# Tuning an antibody against a truncated hemoglobin

Target, a group 1 truncated hemoglobin from Pseudomonadota: MTDKTLYERLGGAYAIATAADYLIDRLHTNATINNLNPKVKDFHSAQYKAGYKFMVTAWCIEATGGPKCYPGRDMFESHKHLSLTDYEFDVTAHEIRNTLYQLGVPPQEISEFMDIIERYRGKVLSRV

Starting antibody Fv: VH: QVQLVQSGAEVKKPGSSVKVSCKASGGTLSNYAVSWVRQAPGQGLEYLGWIFPIFDITKYNEKFKGRVTITADKSTSTAYMELSSLRSEDTAVYYCAREDFPSYLNELEQYWGQGTMVTVSS VL: DVVMTQSPLSLPVTLGQPASISCRSSQSQRGILQLLFLYWFQQRPGQSPRRLIYKASERDSGVPDRFSGSGSGTDFTLKISRVEAEDVGVYYCMQFHNDIPTFGQGTKLEIK

The two are predicted to dock like this:
């Protein structure tokens, strides 16, 4: 039975917000990610954390099939100033996948979410 | 310091509706989930539902199917709970709470209103 | 529908002695966040509820370290290492399942 959206299978808005809270704390303190890109490191300061958690939460709710609630810029516009590389994308994607695994997200839902992330590679890297 | 101040006690007839307000002072409700919980005299806590004002998402306990409406006014930092088709078993103290869960600021503080007594009697 | 079952429902305790309250969920929330969705609340007589524990084991701000939470899966426990007079009240567990929160029935703690 897979007539539920990924949003519903992940547990809805509270579950996604809780996962995003945990993920952002991990990303902001990941030395490898921070050392790869100084612009990313600058964004990972405490002053931006709450806004970042909100934006990631809203994006994930919408991207997984939940309510339309993301108020930010598209992935191209929001990332073009960072000059990200494939390697930086891959390292970040790996951390996301590992976080979902540690949170106990089932393999099917992890795979589906990471497929969504992969669809945005071009925009995040400023190729489309 | 954040305080949640609820509207005053109400006495209602069966079949009518009640709308309880919950206003934040010293803070905001916009970025937080706001929950509504009730407690009948001598009974435990019962969850009515919640709203995430910034996302405009609401969720209701199915027990109240169609009788509960939860809204928020972000500009006044006020949340509302309306319960319709009142019955005598709806007599309870109604609480609002601002949840830090899910927390965007990783804060450890949750705030509760003082409670609003709603009495349904003929 | 999820049912949260607390045991015991009434807990008379001698001052200074430990207390333990169990909470069992009728369903295991798999996927993201079973542990992260479990809370404990205290309600003193005549007062609004107060959150004590979030994420099954994390104490809320201002909660004394004599309170501790533990558990996983469907079984969770709140412990008070040494009961004090101000601990009198009713204790509730609560869990979210698919955005639906459910409270346990409550455990009334009294000093005997």
């Amino acid at each position: 039975m897979t007539d539920k959206t990924l949003y519903e299978r992940l547990g809805g808005a509270y579950a996604i917000a809780t996962a995003a809270d945990y993920l952002i704390d991990r990303l902001h303190t990941n030395a490898t990610i921070n050392n790869l890109n100084p612009k990313v490191k600058d964004f990972h300061s405490a002053q931006y954390k709450a806004g970042y958690k909100f934006m990631v939460t809203a994006w994930c709710i919408e991207a997984t099939g939940g309510p339309k609630c993301y108020p930010g810029r598209d992935m191209f516009e929001s990332h073009k100033h960072l000059s990200l590389t494939d390697y930086e994308f891959d390292v970040t994607a790996h951390e996301i996948r590992n976080t979902l695994y540690q949170l106990g997200v089932p393999p099917q839902e992890i795979s589906e979410f990471m497929d969504i992330i992969e669809r945005y590679r071009g925009k995040v890297l400023s190729r489309v | 310091q954040v305080q949640l101040v609820q509207s005053g006690a109400e006495v209602k007839k069966p079949g009518s509706s009640v709308k309880v307000s919950c206003k934040a002072s010293g803070g905001t409700l916009s970025n937080y989930a706001v929950s509504w919980v009730r407690q009948a005299p001598g009974q435990g806590l019962e969850y009515l539902g919640w709203i995430f004002p910034i996302f405009d998402i609401t969720k209701y306990n199915e027990k109240f199917k169609g009788r509960v409406t939860i809204t928020a006014d972000k500009s006044t930092s006020t949340a509302y709970m309306e319960l319709s088709s009142l019955r005598s078993e709806d007599t309870a103290v109604y609480y609002c709470a601002r949840e830090d869960f899910p927390s965007y600021l990783n804060e450890l503080e949750q705030y509760w209103g003082q409670g609003t007594m709603v009495t349904v009697s003929s | 529908d999820v049912v949260m079952t607390q045991s015991p429902l009434s807990l008379p305790v001698t001052l200074g002695q430990p207390a333990s309250i169990s909470c069992r969920s009728s369903q295991s929330q798999r996927g993201i966040l079973q542990l992260l969705f479990l809370y404990w609340f205290q309600q003193r007589p005549g007062q609004s509820p107060r959150r004590l524990i979030y994420k099954a084991s994390e104490r809320d701000s201002g909660v004394p370290d004599r309170f501790s939470g533990s558990g996983s899966g469907t079984d969770f426990t709140l412990k008070i290492s040494r009961v004090e007079a101000e601990d009198v009240g009713v204790y509730y567990c609560m869990q979210f399942h698919n955005d639906i929160p459910t409270f346990g029935q409550g455990t009334k703690l009294e000093i005997k």

The site is mostly helical. Target Y14 is surrounded by heavy W50, heavy F101, light F37 and light F96, while light D99 hydrogen-bonds to the nearby backbone. CDR-H2 and CDR-H3 cover the helix bearing target F54 and T57, and CDR-L1 reaches target L103.

Antibody residues are marked heavy or light and numbered sequentially along each chain; unmarked residues belong to the target. Each step mutates the incumbent, the best design so far. However plausible, all structures and binding effects here are computed, not measured.

## Step 1

Problem: True or false: heavy F101N with light D99T strengthens binding.

Solution: False; predicted binding gets much weaker, and the incumbent stays. Heavy F101 in CDR-H3 lies against Y14 and T18, and light D99 in CDR-L3 hydrogen-bonds to the A13 backbone. The variant cannot be placed reliably, so its contacts are unknown, and neither mutation can be singled out.

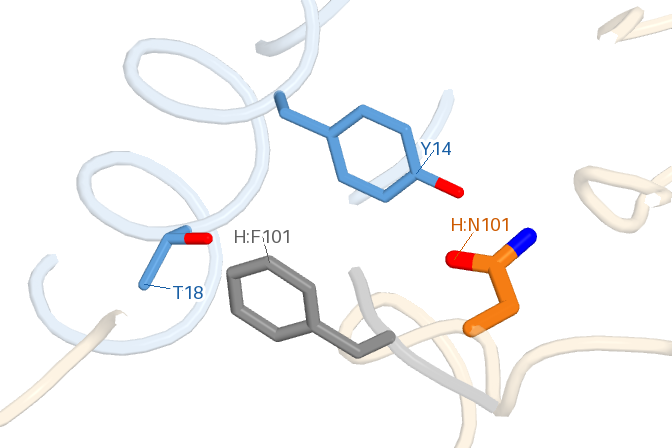
Heavy F101N laid onto the earlier pose, with the old side chain gray, the new one orange, and target Y14 and T18 blue. In every panel, a dashed line is a polar contact in that particular model; the text follows the consensus of the predictions, so the two can differ.

## Step 2

Problem: Report the expected binding outcome of light I32L with light I100Q.

Solution: Likely improved, and both mutations enter the incumbent. In CDR-L1, light I32 rests on L103, which the leucine only grazes. Light position 100 in CDR-L3 has no lasting target contact before or after, though neighbouring light D99 gains packing against A13. The loops may settle more favourably, but the contacts do not show which mutation helps.

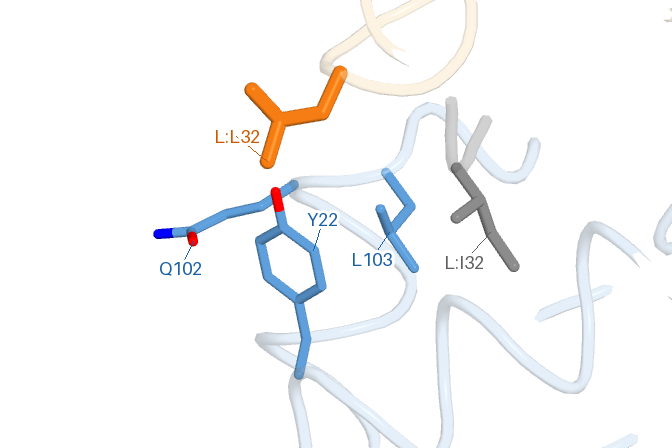
Light I32L near target Y22, Q102 and L103, with the old binder laid onto the new pose.

## Step 3

Problem: Explain whether heavy L105T gains or loses affinity.

Solution: It loses predicted affinity and is dropped. Heavy L105 in CDR-H3 leans on F54, whereas threonine makes no consistent contact. Heavy Y104 also loses D21, and light L33 loses A15. The shorter, more polar side chain probably covers the target's ring poorly.

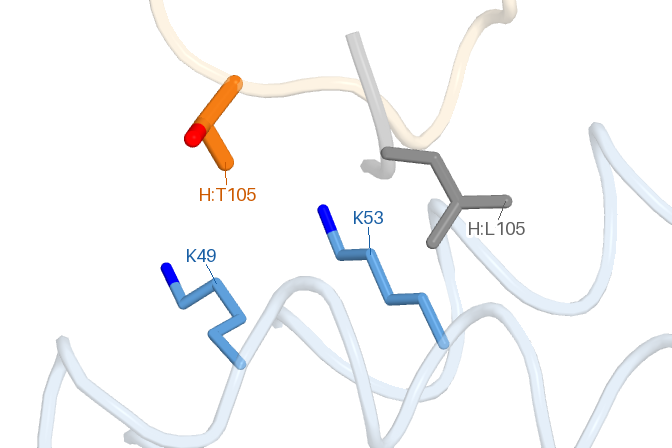
Heavy L105T near target K49 and K53, with the old binder laid onto the new pose.

## Step 4

Problem: How does heavy F101L affect the thermodynamic favourability of binding?

Solution: It falls sharply in the model, so the incumbent stays. Phenylalanine contacts Y14 and A17, while leucine merely brushes A17. Heavy Y104 also loses its D21 contact and its hydrogen bond to T57. Hydrophobicity alone seems insufficient without the ring's reach and flat face.

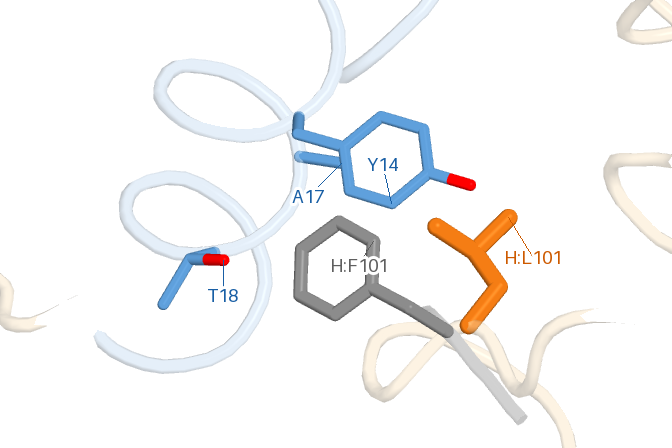
Heavy F101L beside target Y14, A17 and T18.

## Step 5

Problem: True or false: heavy F101M with light D99E strengthens binding.

Solution: False; computed binding weakens, and neither is kept. Methionine still meets Y14 and A17. Glutamate, one carbon longer than aspartate, keeps the hydrogen bond to the A13 backbone but loses the one to Y14. Heavy W50 loses Y14, and heavy Y104 loses D21 and T57, although heavy F55 and light L36 gain contacts. Either conservative mutation could disturb the fit.

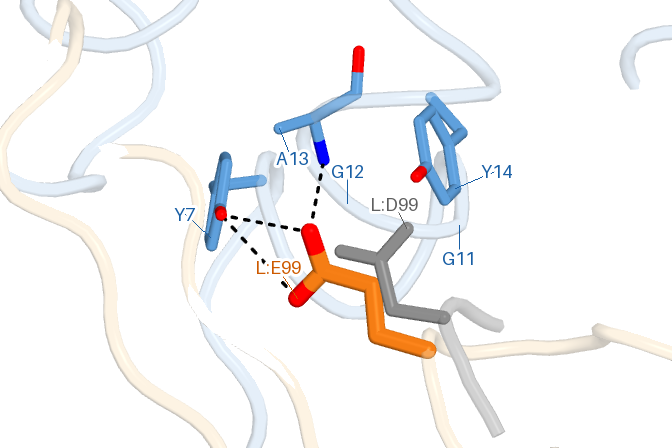
Light D99E beside target G12, A13 and Y14.

## Step 6

Problem: Report the expected binding outcome of heavy E99I.

Solution: Likely impaired, so the incumbent stands. Heavy E99 in CDR-H3 skims Y14, while isoleucine has no stable target contact. Light L33 loses L103, as heavy F55 gains I61 and light R30 gains P106. These mixed shifts do not explain the loss.

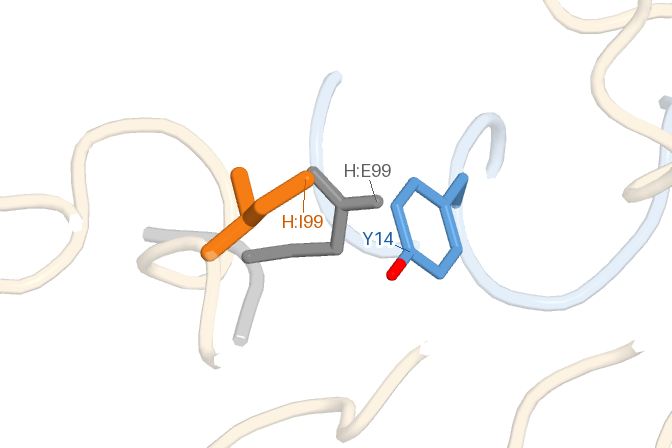
Heavy E99I beside target Y14.

## Step 7

Problem: Explain whether light N98T gains or loses affinity.

Solution: It is predicted to lose affinity and is set aside. Light N98 in CDR-L3 lightly touches E8 and G11; threonine grazes only G11, and light D99 loses its packing against A13. A side chain that branches near the backbone may nudge this neighbour out of place.

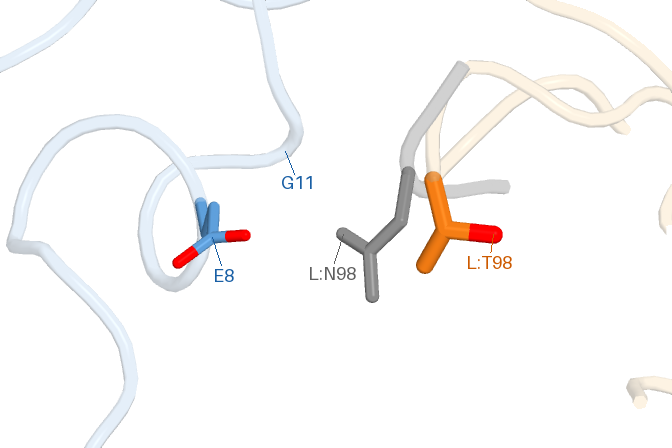
Light N98T beside target E8 and G11.

## Step 8

Problem: How does heavy Y104D affect the favourability of binding?

Solution: It goes down in the prediction, and tyrosine stays. Heavy Y104 in CDR-H3 lies against D21, K53 and F54 and hydrogen-bonds to T57. Aspartate holds none of these, and heavy W50 loses Y14, although CDR-L1 picks up E109 and L10. Aspartate is probably too short, and D21 may repel it.

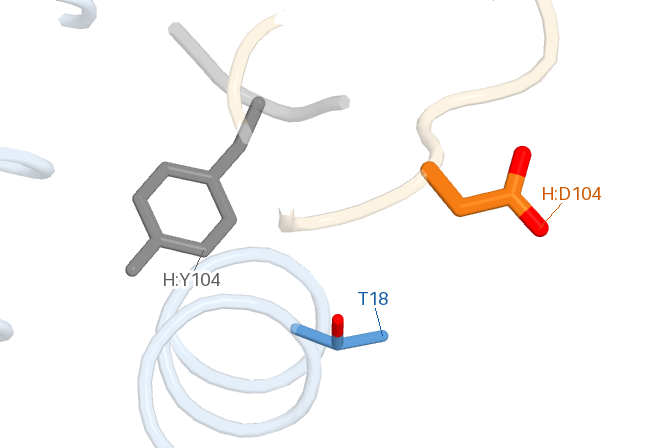
Heavy Y104D near target T18, with the old binder laid onto the new pose.

## Step 9

Problem: True or false: heavy F101V with light F37Y strengthens binding.

Solution: False; modelled binding is far weaker, and both are discarded. Valine keeps Y14 but loses A17. In CDR-L1, light F37 contacts Y14, whereas tyrosine also meets A15 and hydrogen-bonds to both backbones and to T18. Losing the heavy-chain ring may outweigh these bonds, as step 4 suggests, but the tyrosine's own effect is unknown.

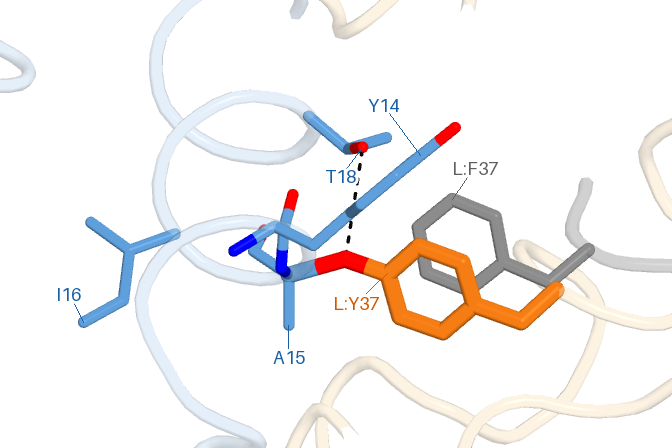
Light F37Y beside target Y14, A15 and T18.

## Step 10

Problem: Report the expected binding outcome of heavy P102Q with light G31K.

Solution: Likely impaired; the incumbent remains. Heavy P102 in CDR-H3 just reaches A17, while glutamine contacts A17, D21 and K53 and hydrogen-bonds to T57 and the A17 backbone. However, heavy Y104 loses its packing against D21, K53 and F54. In CDR-L1, lysine gives up glycine's faint contacts with L103 and G104. Glutamine may crowd out the tyrosine, though either mutation could reshape its loop.

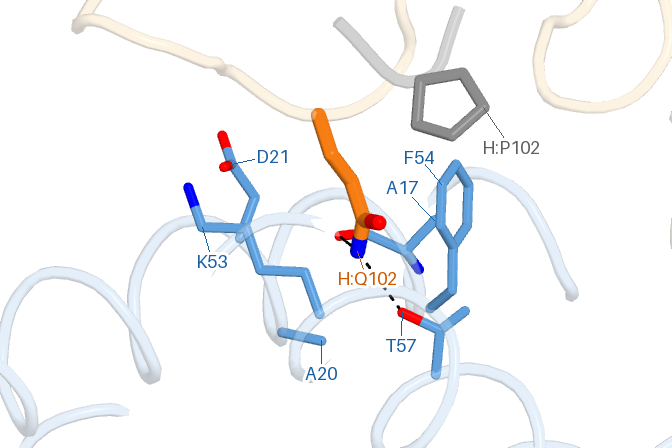
Heavy P102Q among target A17, D21, K53 and T57.

## Step 11

Problem: Explain whether heavy F101N alone gains or loses affinity.

Solution: It loses much of its predicted affinity and is rejected. Asparagine holds neither Y14 nor A17. Heavy D100 and heavy P102 now reach Y14, but heavy W50 loses it, and heavy Y104 loses packing against D21 and K53. A small polar group seems a poor substitute for the ring, and could by itself account for step 1.

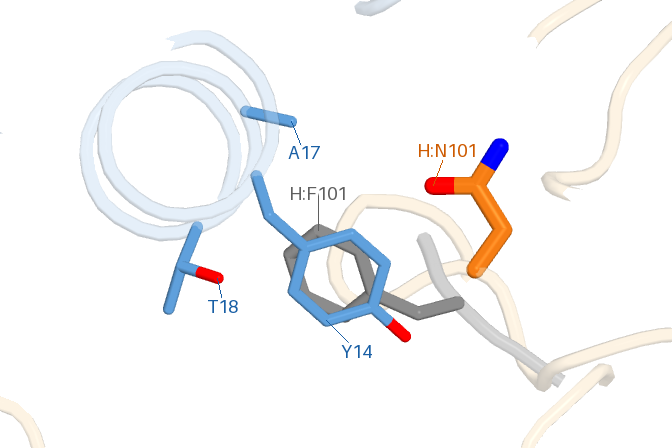
Heavy F101N beside target Y14, A17 and T18.

## Step 12

Problem: How does light D99I affect the favourability of binding?

Solution: It is computed to drop steeply, so aspartate stays. Light D99 sits against G12 and A13 and hydrogen-bonds to the backbone of A13 and Y14. A helix begins here, and its exposed NH groups probably favour a carboxylate. Isoleucine's side chain cannot accept such bonds, though the variant yields no trustworthy structure to confirm this explanation.

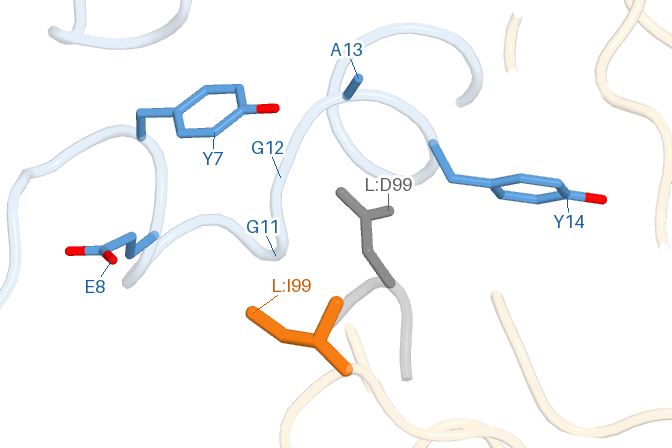
Light D99I beside target G12, A13 and Y14.

## Step 13

Problem: True or false: light F96L strengthens binding.

Solution: True; predicted binding improves, and this variant becomes the incumbent. Both side chains contact Y14 from CDR-L3. Elsewhere, light L32 gains Q102 and light L33 loses A15. The smaller leucine may fit more comfortably among the rings around Y14, but the contacts give no clear reason.

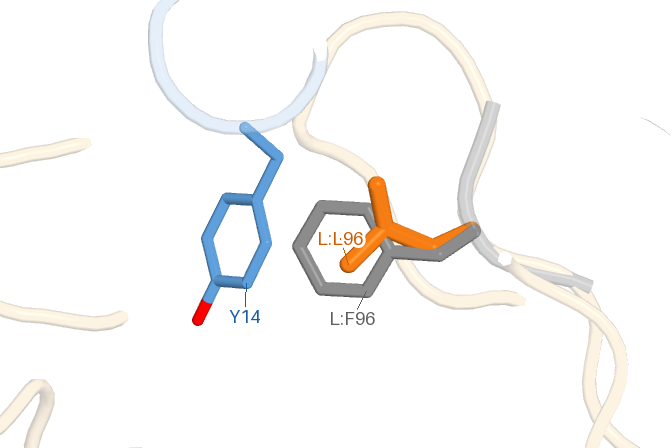
Light F96L beside target Y14.

## Step 14

Problem: Report the expected binding outcome of light E58T with light L96F.

Solution: Likely impaired, so neither is carried forward. Light position 58 in CDR-L2 engages the target in neither form. The restored phenylalanine meets Y14 as leucine does; heavy P102 gains A17 and light R30 loses G104. Undoing step 13 plausibly explains the loss, though light E58T may contribute.

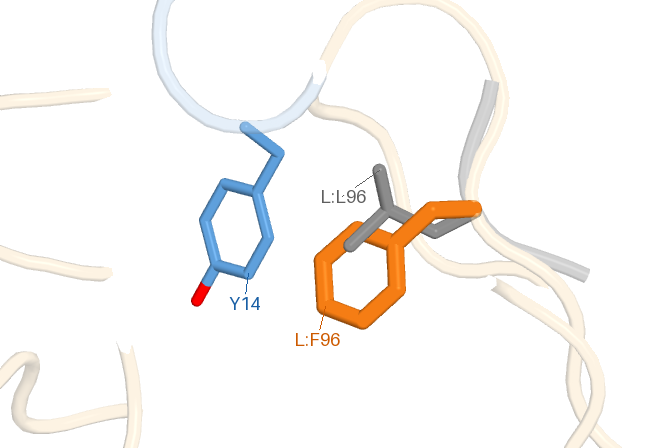
Light L96F beside target Y14.

## Step 15

Problem: Explain whether light L96I with light Q100P gains or loses affinity.

Solution: Expected affinity falls greatly, and the incumbent holds. Beforehand, light L96 touches Y14 and light Q100 has no persistent target contact; afterwards, the binding geometry is too uncertain to read. Isoleucine's branching or proline's rigidity might distort CDR-L3, which carries light D99.

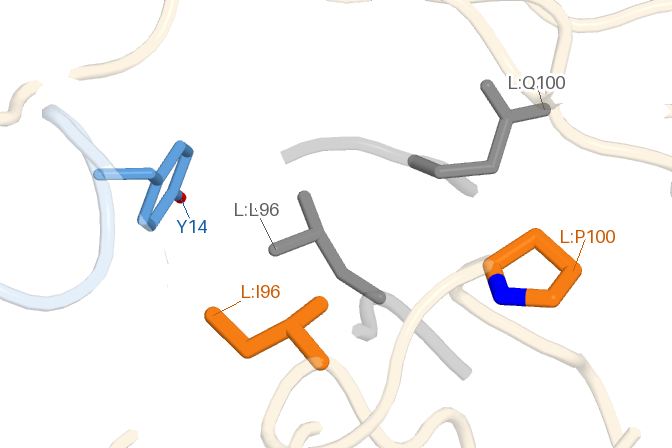
Light L96I and light Q100P with target Y14.

## Step 16

Problem: How does heavy L108I affect the favourability of binding?

Solution: It is essentially unaffected in the model, and the incumbent is retained. Neither side chain at this CDR-H3 position keeps contact with the target, so exchanging similar hydrophobic groups probably matters little.

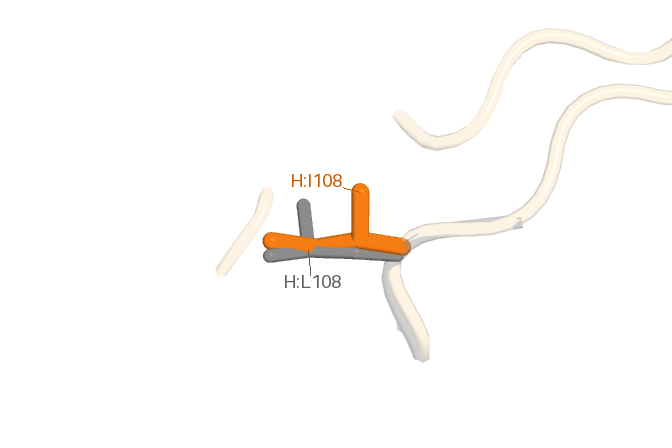
Heavy L108I, with no target residue close enough to draw.

## Step 17

Problem: True or false: heavy F101W with light L96D strengthens binding.

Solution: False; predicted binding is much weaker, and both are dropped. Both original residues contact Y14, and heavy F101 also meets A17. No dependable complex emerges for the variant. Tryptophan may be too bulky, or aspartate may bury a charge; the pair cannot separate these possibilities.

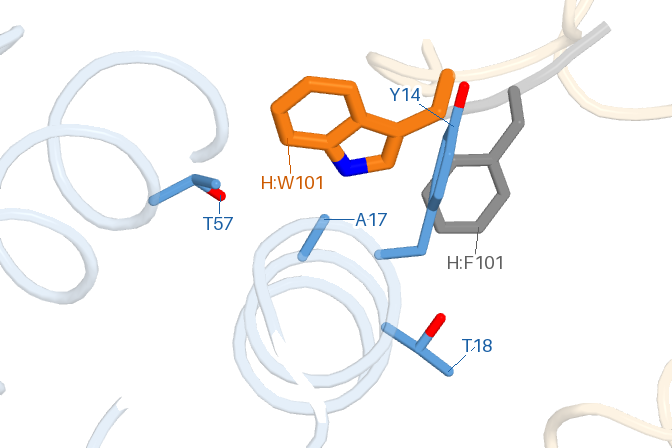
Heavy F101W beside target Y14, A17, T18 and T57.

## The resulting design

Best design overall: VH: QVQLVQSGAEVKKPGSSVKVSCKASGGTLSNYAVSWVRQAPGQGLEYLGWIFPIFDITKYNEKFKGRVTITADKSTSTAYMELSSLRSEDTAVYYCAREDFPSYLNELEQYWGQGTMVTVSS VL: DVVMTQSPLSLPVTLGQPASISCRSSQSQRGLLQLLFLYWFQQRPGQSPRRLIYKASERDSGVPDRFSGSGSGTDFTLKISRVEAEDVGVYYCMQLHNDQPTFGQGTKLEIK

It carries light I32L, light F96L and light I100Q, and is predicted to bind far better than the start. In its interface, modelled with moderate confidence, light L32 contacts Y22, Q102 and L103 and shares a backbone-to-backbone hydrogen bond with Q102.

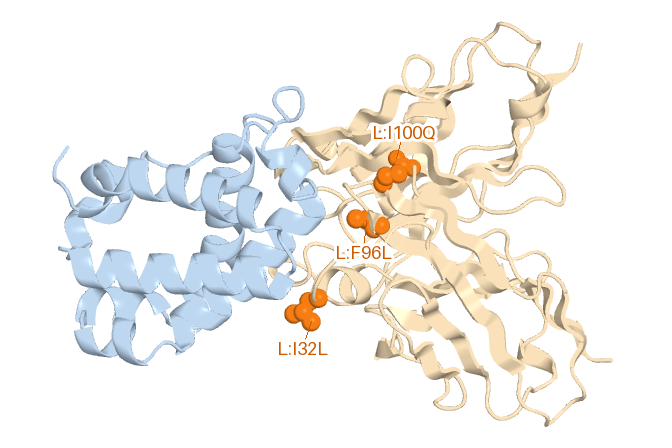
The final complex, with the target pale blue, the binder pale orange and the mutated side chains as orange spheres.

## What this target wants

Around Y14, the predictions favour a closely fitted hydrophobic enclosure: phenylalanine at heavy 101 and leucine at light 96, alongside heavy W50 and light F37. At the start of that helix, they favour aspartate at light 99 to bond with the A13 and Y14 backbone, with asparagine beside it at light 98.

Around F54, they favour tyrosine at heavy 104, which both packs and hydrogen-bonds, and leucine at heavy 105. Heavy I54, heavy F55 and heavy I57 extend this hydrophobic cover but remain untested. Leucine at light 32 and glutamine at light 100 are supported only as a pair.

The predictions argue against replacing heavy F101, removing the carboxylate of light D99, or putting short polar side chains at heavy 104 and 105. They also caution against judging by added hydrogen bonds: variants can gain them, lose established packing and fare worse.